Researcher: The target is a DUF1127 domain-containing protein from Rhodobacterales, possibly just one domain of it. The site spans helices and loops toward its C-terminal end, and the binder is a nanobody.

Target sequence: MAYANATQTAEFGFTARFTAFKNSVAQRMARYRVYRETLVELESLTDRDLNDLGLSRAGIKAVALEAAYGN

Starting nanobody: QVQLQESGGGLVQAGGSLRLSCAASGRTDGLVQQGWFRQAPGKEREFVATVGTRGMNTVYADFVKGRFTLSRDNAKNMVYLQMNSLKPEDTAVYYCGALNLERLGGRHRLYAYWGQGTQVTVSS

Modeller: Structures and binding effects alike come from computation, not experiment. Numbering runs sequentially along each chain rather than by an antibody scheme.

Researcher: What do p.Val32Ala and p.Gln33Ala do in CDR1?

Modeller: The starting design has no reliable placement on the target, so its residues have no known contacts. This variant ranks worse and is also unplaced, leaving the cause unclear.

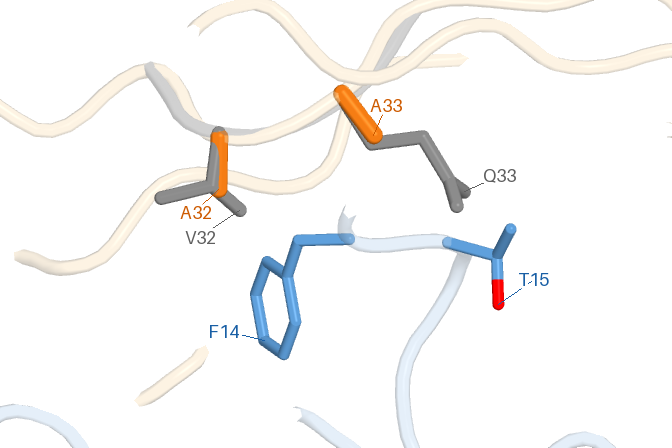
Changes p.Val32Ala and p.Gln33Ala near target Phe14 and Thr15, with old side chains gray, new ones orange and target residues blue. These views use one predicted model apiece and draw its polar contacts as dashes; some don't hold up in repeat predictions, and the text doesn't count them.

Researcher: And arginine at both, p.Val32Arg and p.Gln33Arg?

Modeller: That ranks worse too. Two long, positively charged side chains bring no dependable pose.

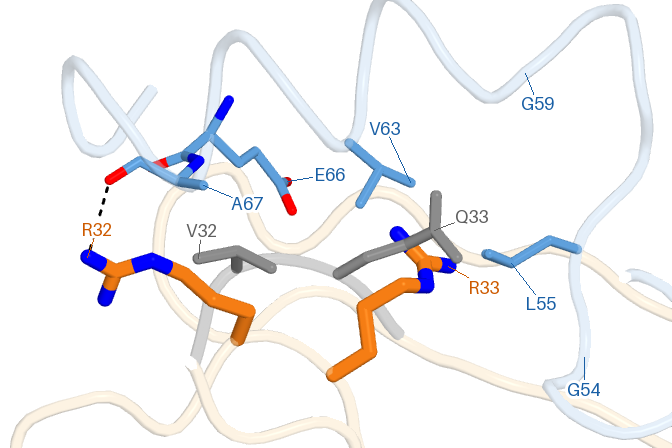
Changes p.Val32Arg and p.Gln33Arg near target Leu55, Val63 and Glu66.

Researcher: In CDR3, what about p.Leu99Met with p.Leu101Trp?

Modeller: The pair ranks worse. Both positions stay hydrophobic, but without a settled pose I cannot say whether the added bulk is responsible.

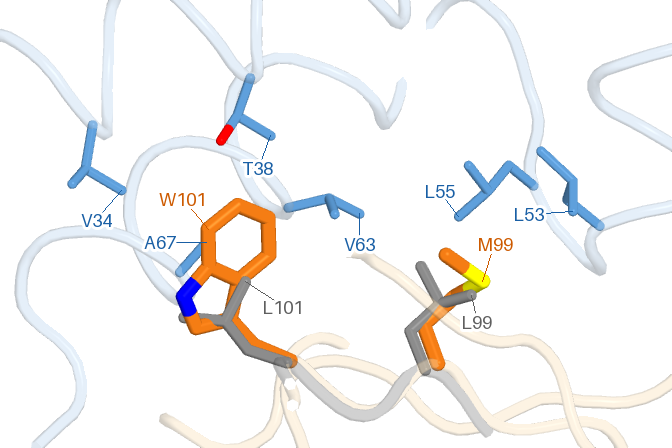
Changes p.Leu99Met and p.Leu101Trp near target Thr38, Leu55 and Val63.

Researcher: How does p.Gln33Phe fare alone?

Modeller: Trading the polar amide for an aromatic ring ranks worse, with placement still uncertain. Gln33 may be worth keeping, since every variant replacing it has lost ground.

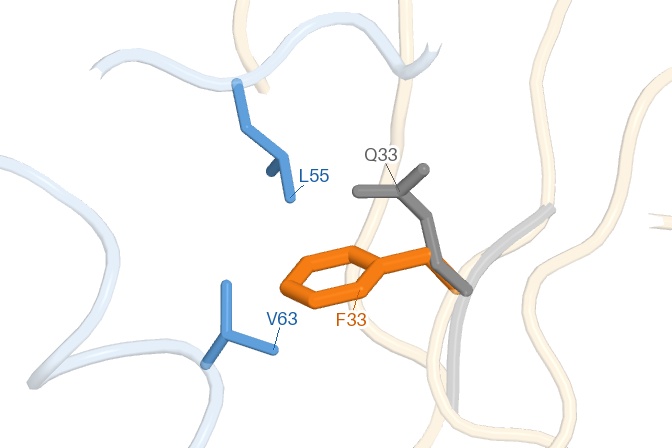
Change p.Gln33Phe near target Leu55 and Val63.

Researcher: And p.Leu99Tyr?

Modeller: It ranks worse than the start. The ring may be too large here, though no trustworthy structure shows that.

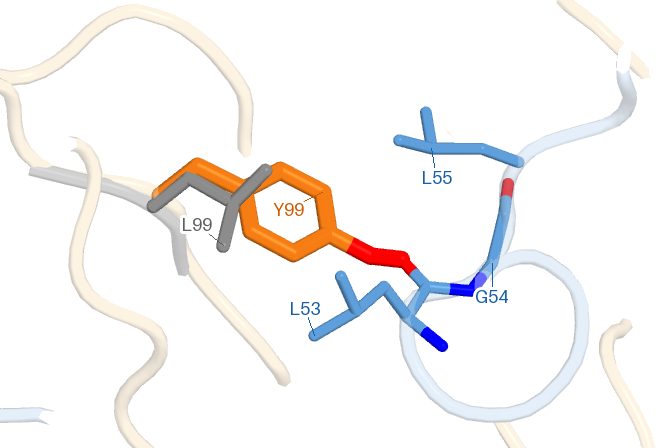
Change p.Leu99Tyr near target Leu53, Gly54 and Leu55.

Researcher: What about p.Arg54Tyr in CDR2 with p.Ala112Gly in CDR3?

Modeller: They rank about level with the start, and the binding position remains unresolved.

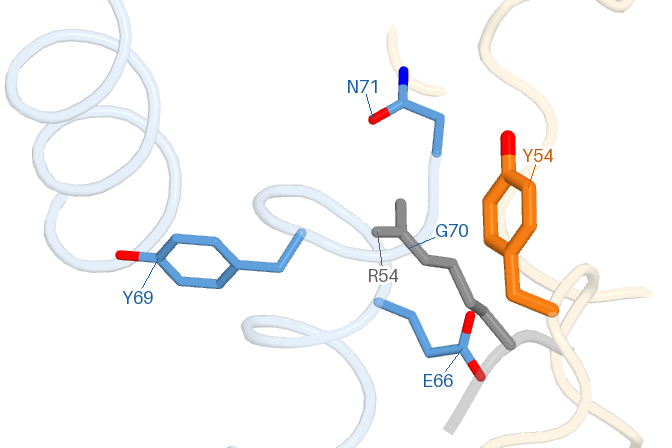
Change p.Arg54Tyr near target Glu66, Tyr69, Gly70 and Asn71.

Researcher: And p.Arg54Asn by itself?

Modeller: The ranking hardly moves. There is still no firm pose, and the arginine's charge seems dispensable.

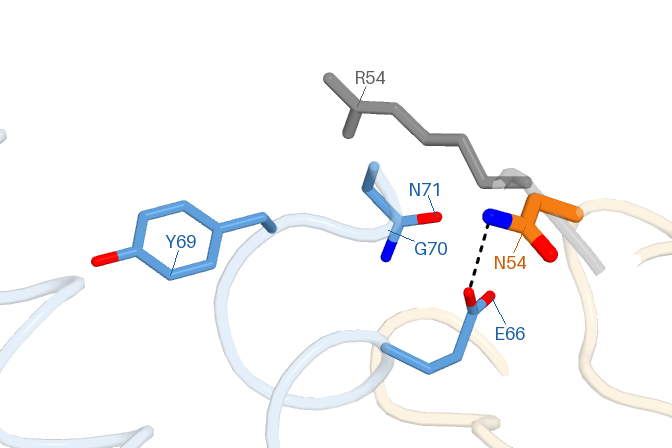
Change p.Arg54Asn near target Glu66, Tyr69, Gly70 and Asn71.

Researcher: What happens with p.Asn57Ile in CDR2 and p.His108Ile in CDR3?

Modeller: Replacing these polar residues ranks better, giving a new best design so far and a credible pose. Ile57 rests against target Ala62 and Leu65, and Ile108 against target Thr38 and Glu41. Hydrophobic contact with two separate helices probably anchors the nanobody, although neither change can take the credit alone.

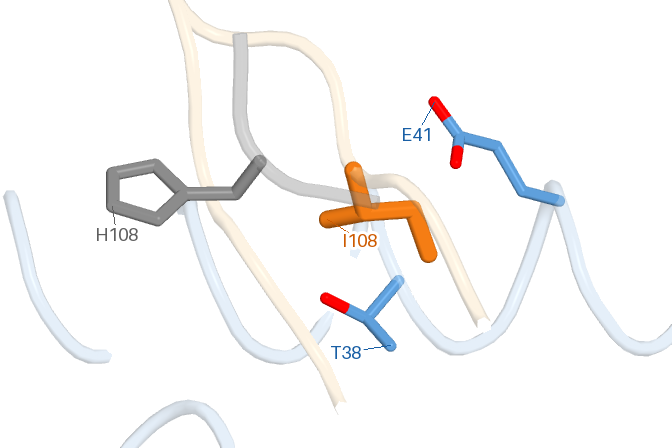
Change p.His108Ile near target Thr38 and Glu41.

Researcher: Building on that, what about p.Val32Ala with p.Arg54His?

Modeller: Val32 lies against target Glu66. Arg54 hydrogen-bonds to that glutamate through its backbone and touches it along with target Gly70 and Asn71. The variant ranks about the same, so it is not kept. Ala32 only grazes Glu66, while His54 retains the backbone bond and adds one to Gly70's backbone, perhaps offsetting the lost packing.

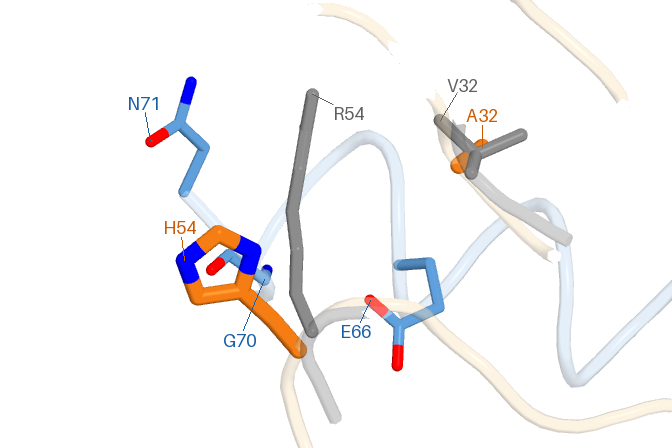
Changes p.Arg54His and p.Val32Ala near target Glu66, Gly70 and Asn71.

Researcher: And p.Ile57Phe with p.Ala112Glu?

Modeller: Ile57 covers target Ala62 and Leu65, and Ala112 meets target Leu53. This ranks far worse, and the pose becomes unreliable. The ring might fit poorly, or a charge beside the leucine might be costly; this pair cannot distinguish them.

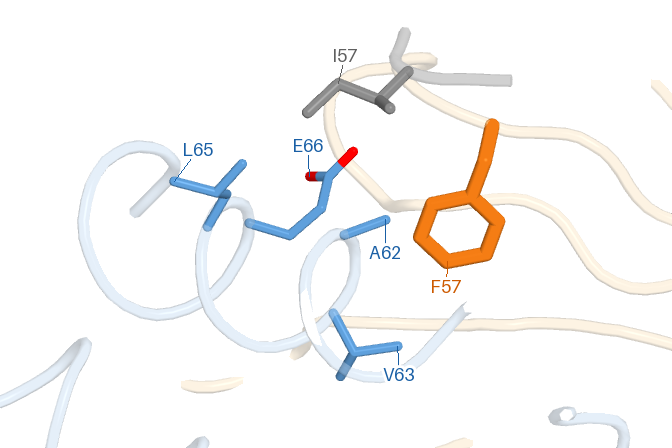
Change p.Ile57Phe near target Ala62, Val63, Leu65 and Glu66.

Researcher: What about p.Gly52Leu in CDR2 with p.Leu101Thr?

Modeller: Gly52 just brushes target Glu66, while Leu101 sits on target Ala67. The result ranks worse, without a dependable placement. Leucine may crowd position 52, or the smaller, polar threonine may give up useful hydrophobic contact.

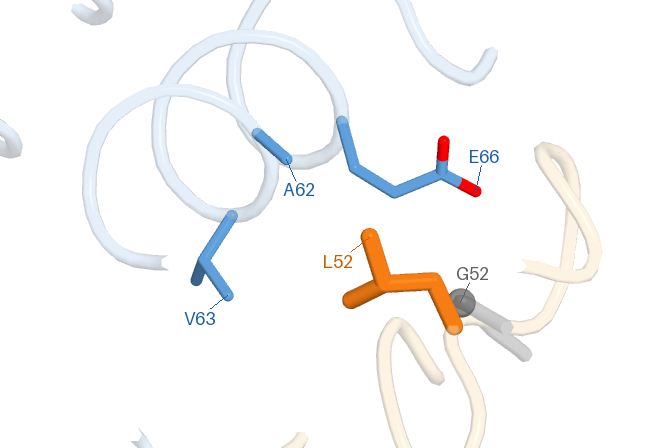
Change p.Gly52Leu near target Ala62, Val63 and Glu66.

Researcher: And p.Arg54Gly with p.Leu99Asp?

Modeller: Arg54 reaches target Glu66, Gly70 and Asn71, and Leu99 contacts target Leu55 and Val63. The ranking is essentially unchanged. Gly54 keeps the backbone bond to Glu66, which needs no side chain, though binder Gly55 loses its own. Asp99 touches only target Leu55, while binder Gln33 picks up Val63. That may compensate, but the contacts do not fully explain why a charge is tolerated here.

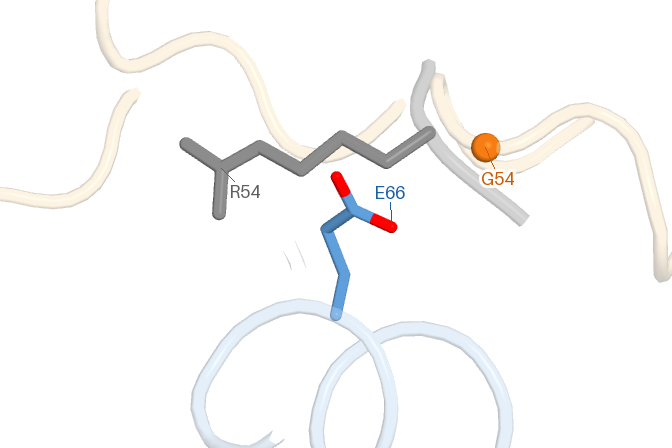
Change p.Arg54Gly near target Glu66.

Researcher: What if p.Ile57Phe comes with p.Gly106Asn in CDR3?

Modeller: Ile57 has its contacts with target Ala62 and Leu65, and Gly106 has no lasting partner. This ranks about even with the best design so far. Phe57 keeps only Ala62, Asn106 finds no stable contact, and binder Gly55 loses its bond to target Glu66. Since the ring is tolerated here, Glu112 is the likelier cause of the earlier large drop.

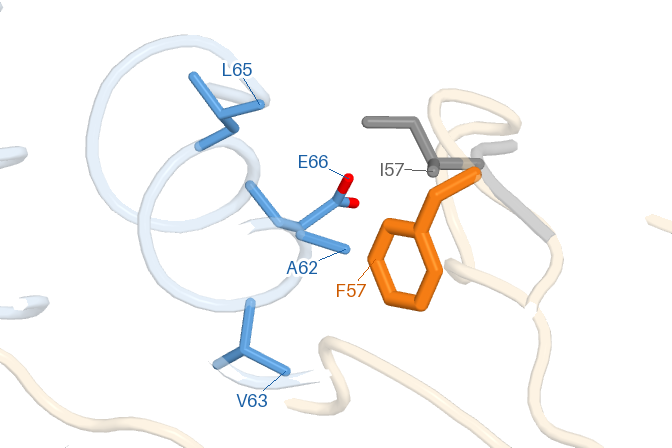
Change p.Ile57Phe near target Ala62, Val63, Leu65 and Glu66.

Researcher: How about p.Leu99Ile with p.Ile108Asn?

Modeller: Leu99 leans on target Leu55 and Val63, and Ile108 on target Thr38 and Glu41. The variant ranks worse and cannot be placed with confidence. Position 99 tolerated even aspartate, so I suspect the loss of hydrophobic contact at 108, though isoleucine's different branching at 99 could also matter.

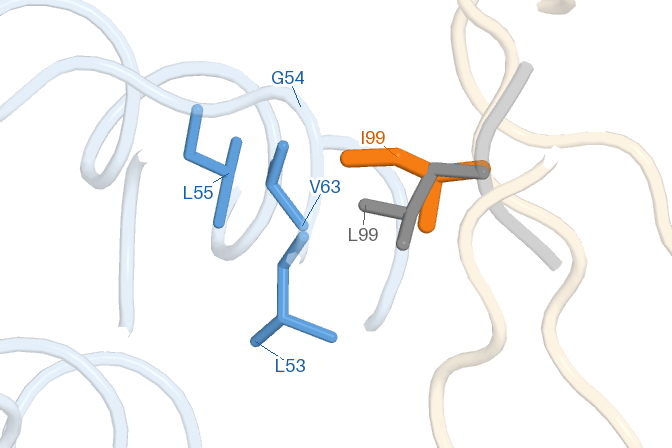
Change p.Leu99Ile near target Leu53, Gly54, Leu55 and Val63.

Researcher: What does p.Gly55Leu do in CDR2?

Modeller: Gly55 offers only a backbone hydrogen bond to target Glu66. The change ranks far better and joins the best design so far. The new leucine keeps that bond and nestles against target Leu65, Glu66, Tyr69 and Gly70, probably covering a largely nonpolar patch that glycine left bare. Elsewhere, binder Arg103 gains a salt bridge to target Glu37, and binder Arg54 stops packing against Glu66.

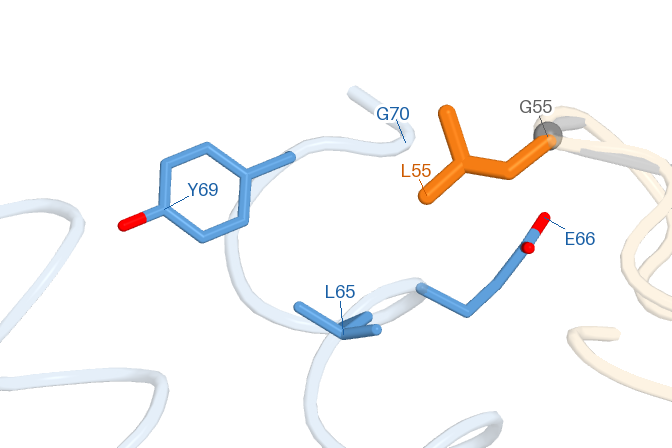
Change p.Gly55Leu near target Leu65, Glu66, Tyr69 and Gly70.

Researcher: With that leucine in place, what about p.Gly106Ser?

Modeller: Gly106 now skims target Glu37 and Glu41. The variant ranks neither better nor worse. Serine makes the same faint contacts, suggesting a position at the rim of the interface.

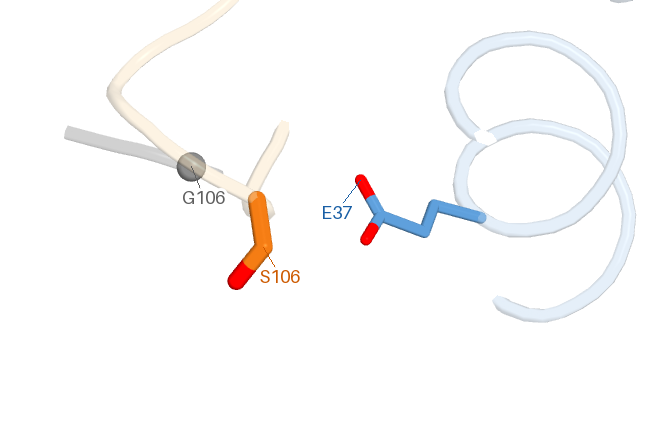
Change p.Gly106Ser near target Glu37.

Researcher: And p.Gly52Thr together with p.Arg54Asn?

Modeller: Gly52 scarcely reaches target Glu66, while Arg54 bonds to it through the backbone and touches target Gly70. Together they rank better, and both carry forward. Thr52 fits against target Ala62 and Glu66 and hydrogen-bonds to the latter. Asn54 keeps the old contacts and adds hydrogen bonds to Glu66 and Gly70's backbone, and binder Gln33 gains contact with target Val63.

Short polar side chains seem well suited to surrounding the glutamate. Asn54 alone made no difference in the unplaced starting design, but that does not settle its share here.

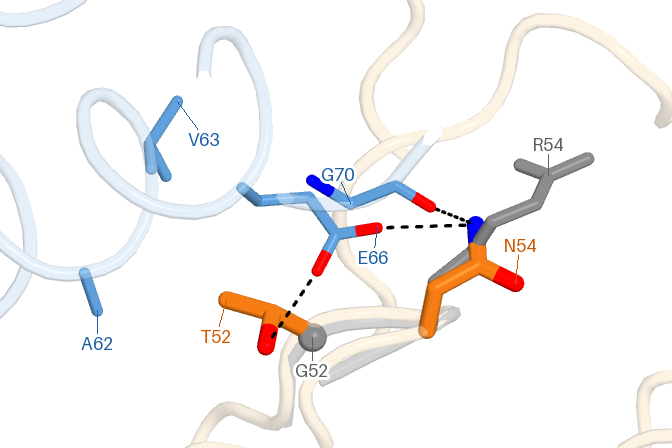
Changes p.Arg54Asn and p.Gly52Thr near target Ala62, Val63, Glu66 and Gly70.

Researcher: What about p.Leu101Ile?

Modeller: Leu101 rests on target Ala67. The swap ranks much the same and is not retained. Isoleucine only lightly touches target Thr38, Val63 and Ala67, while binder Leu110 gains target Leu42, so the shifts may cancel.

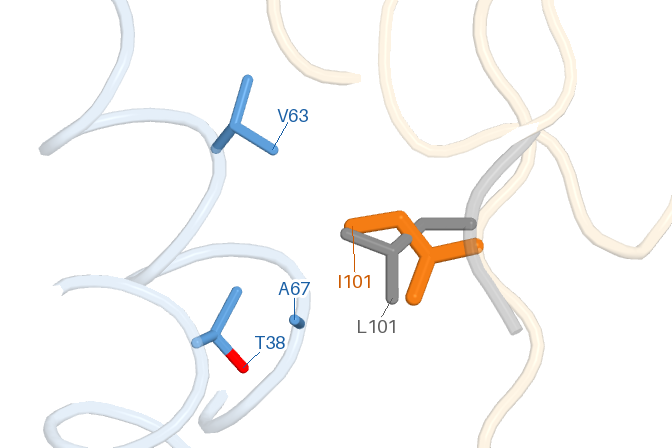
Change p.Leu101Ile near target Thr38, Val63 and Ala67.

Researcher: And p.Leu101Ile with p.Leu31Val in CDR1?

Modeller: Leu101 starts from its contact with target Ala67, and Leu31 has no consistent partner. Again the ranking holds about steady. Val31 makes no regular contact, and Ile101 grazes target Thr38 and Val63. Binder Leu110 takes over target Leu42 from binder Ile108, and binder Thr53 loses a hydrogen bond to target Glu66, apparently at little cost.

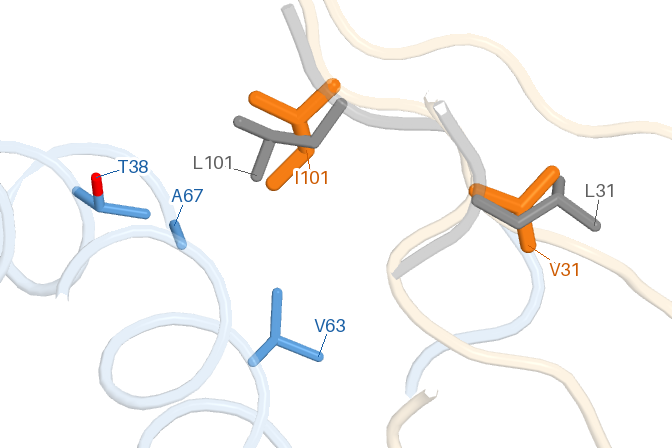
Changes p.Leu101Ile and p.Leu31Val near target Thr38, Val63 and Ala67.

Researcher: Which design is best overall?

Modeller: The one carrying p.Gly52Thr, p.Arg54Asn, p.Gly55Leu, p.Asn57Ile and p.His108Ile. It ranks far better than the start, and its interface is predicted with confidence.

Final nanobody: QVQLQESGGGLVQAGGSLRLSCAASGRTDGLVQQGWFRQAPGKEREFVATVTTNLMITVYADFVKGRFTLSRDNAKNMVYLQMNSLKPEDTAVYYCGALNLERLGGRIRLYAYWGQGTQVTVSS

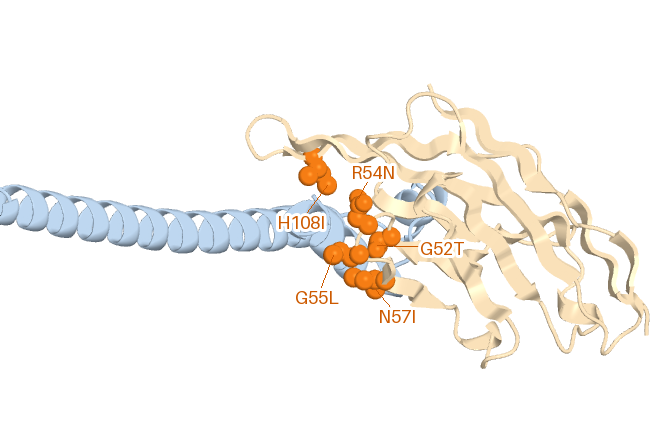
The final complex, with the target pale blue, the binder pale orange and side chains that differ from the start as orange spheres.

Researcher: So what does this target want from a binder?

Modeller: The predictions favor hydrophobic cover on its helices and hydrogen bonds around its Glu66. The clearest single gain is leucine at binder position 55, against target Leu65 and Tyr69, with Ile57 alongside on target Ala62 and Leu65. Short polar residues, binder Thr52, Thr53 and Asn54, engage the glutamate.

In CDR3, Ile108 now covers target Glu41 and Leu42, Arg103 pairs with target Glu37, and the nonpolar Leu99, Leu101, Leu110 and Ala112 meet target Leu53, Leu55, Val63 and Ala67. Framework residues Phe37, Arg45, Phe47 and Trp114 hold the target's stretch from Asn51 to Ser56, though no variant tests them.

The predictions argue against replacing binder Gln33 or putting tyrosine at 99, judging from the unplaced starting design. On the evidence of paired changes only, they also discourage glutamate at 112, leucine at 52, and polar residues at 101 or 108.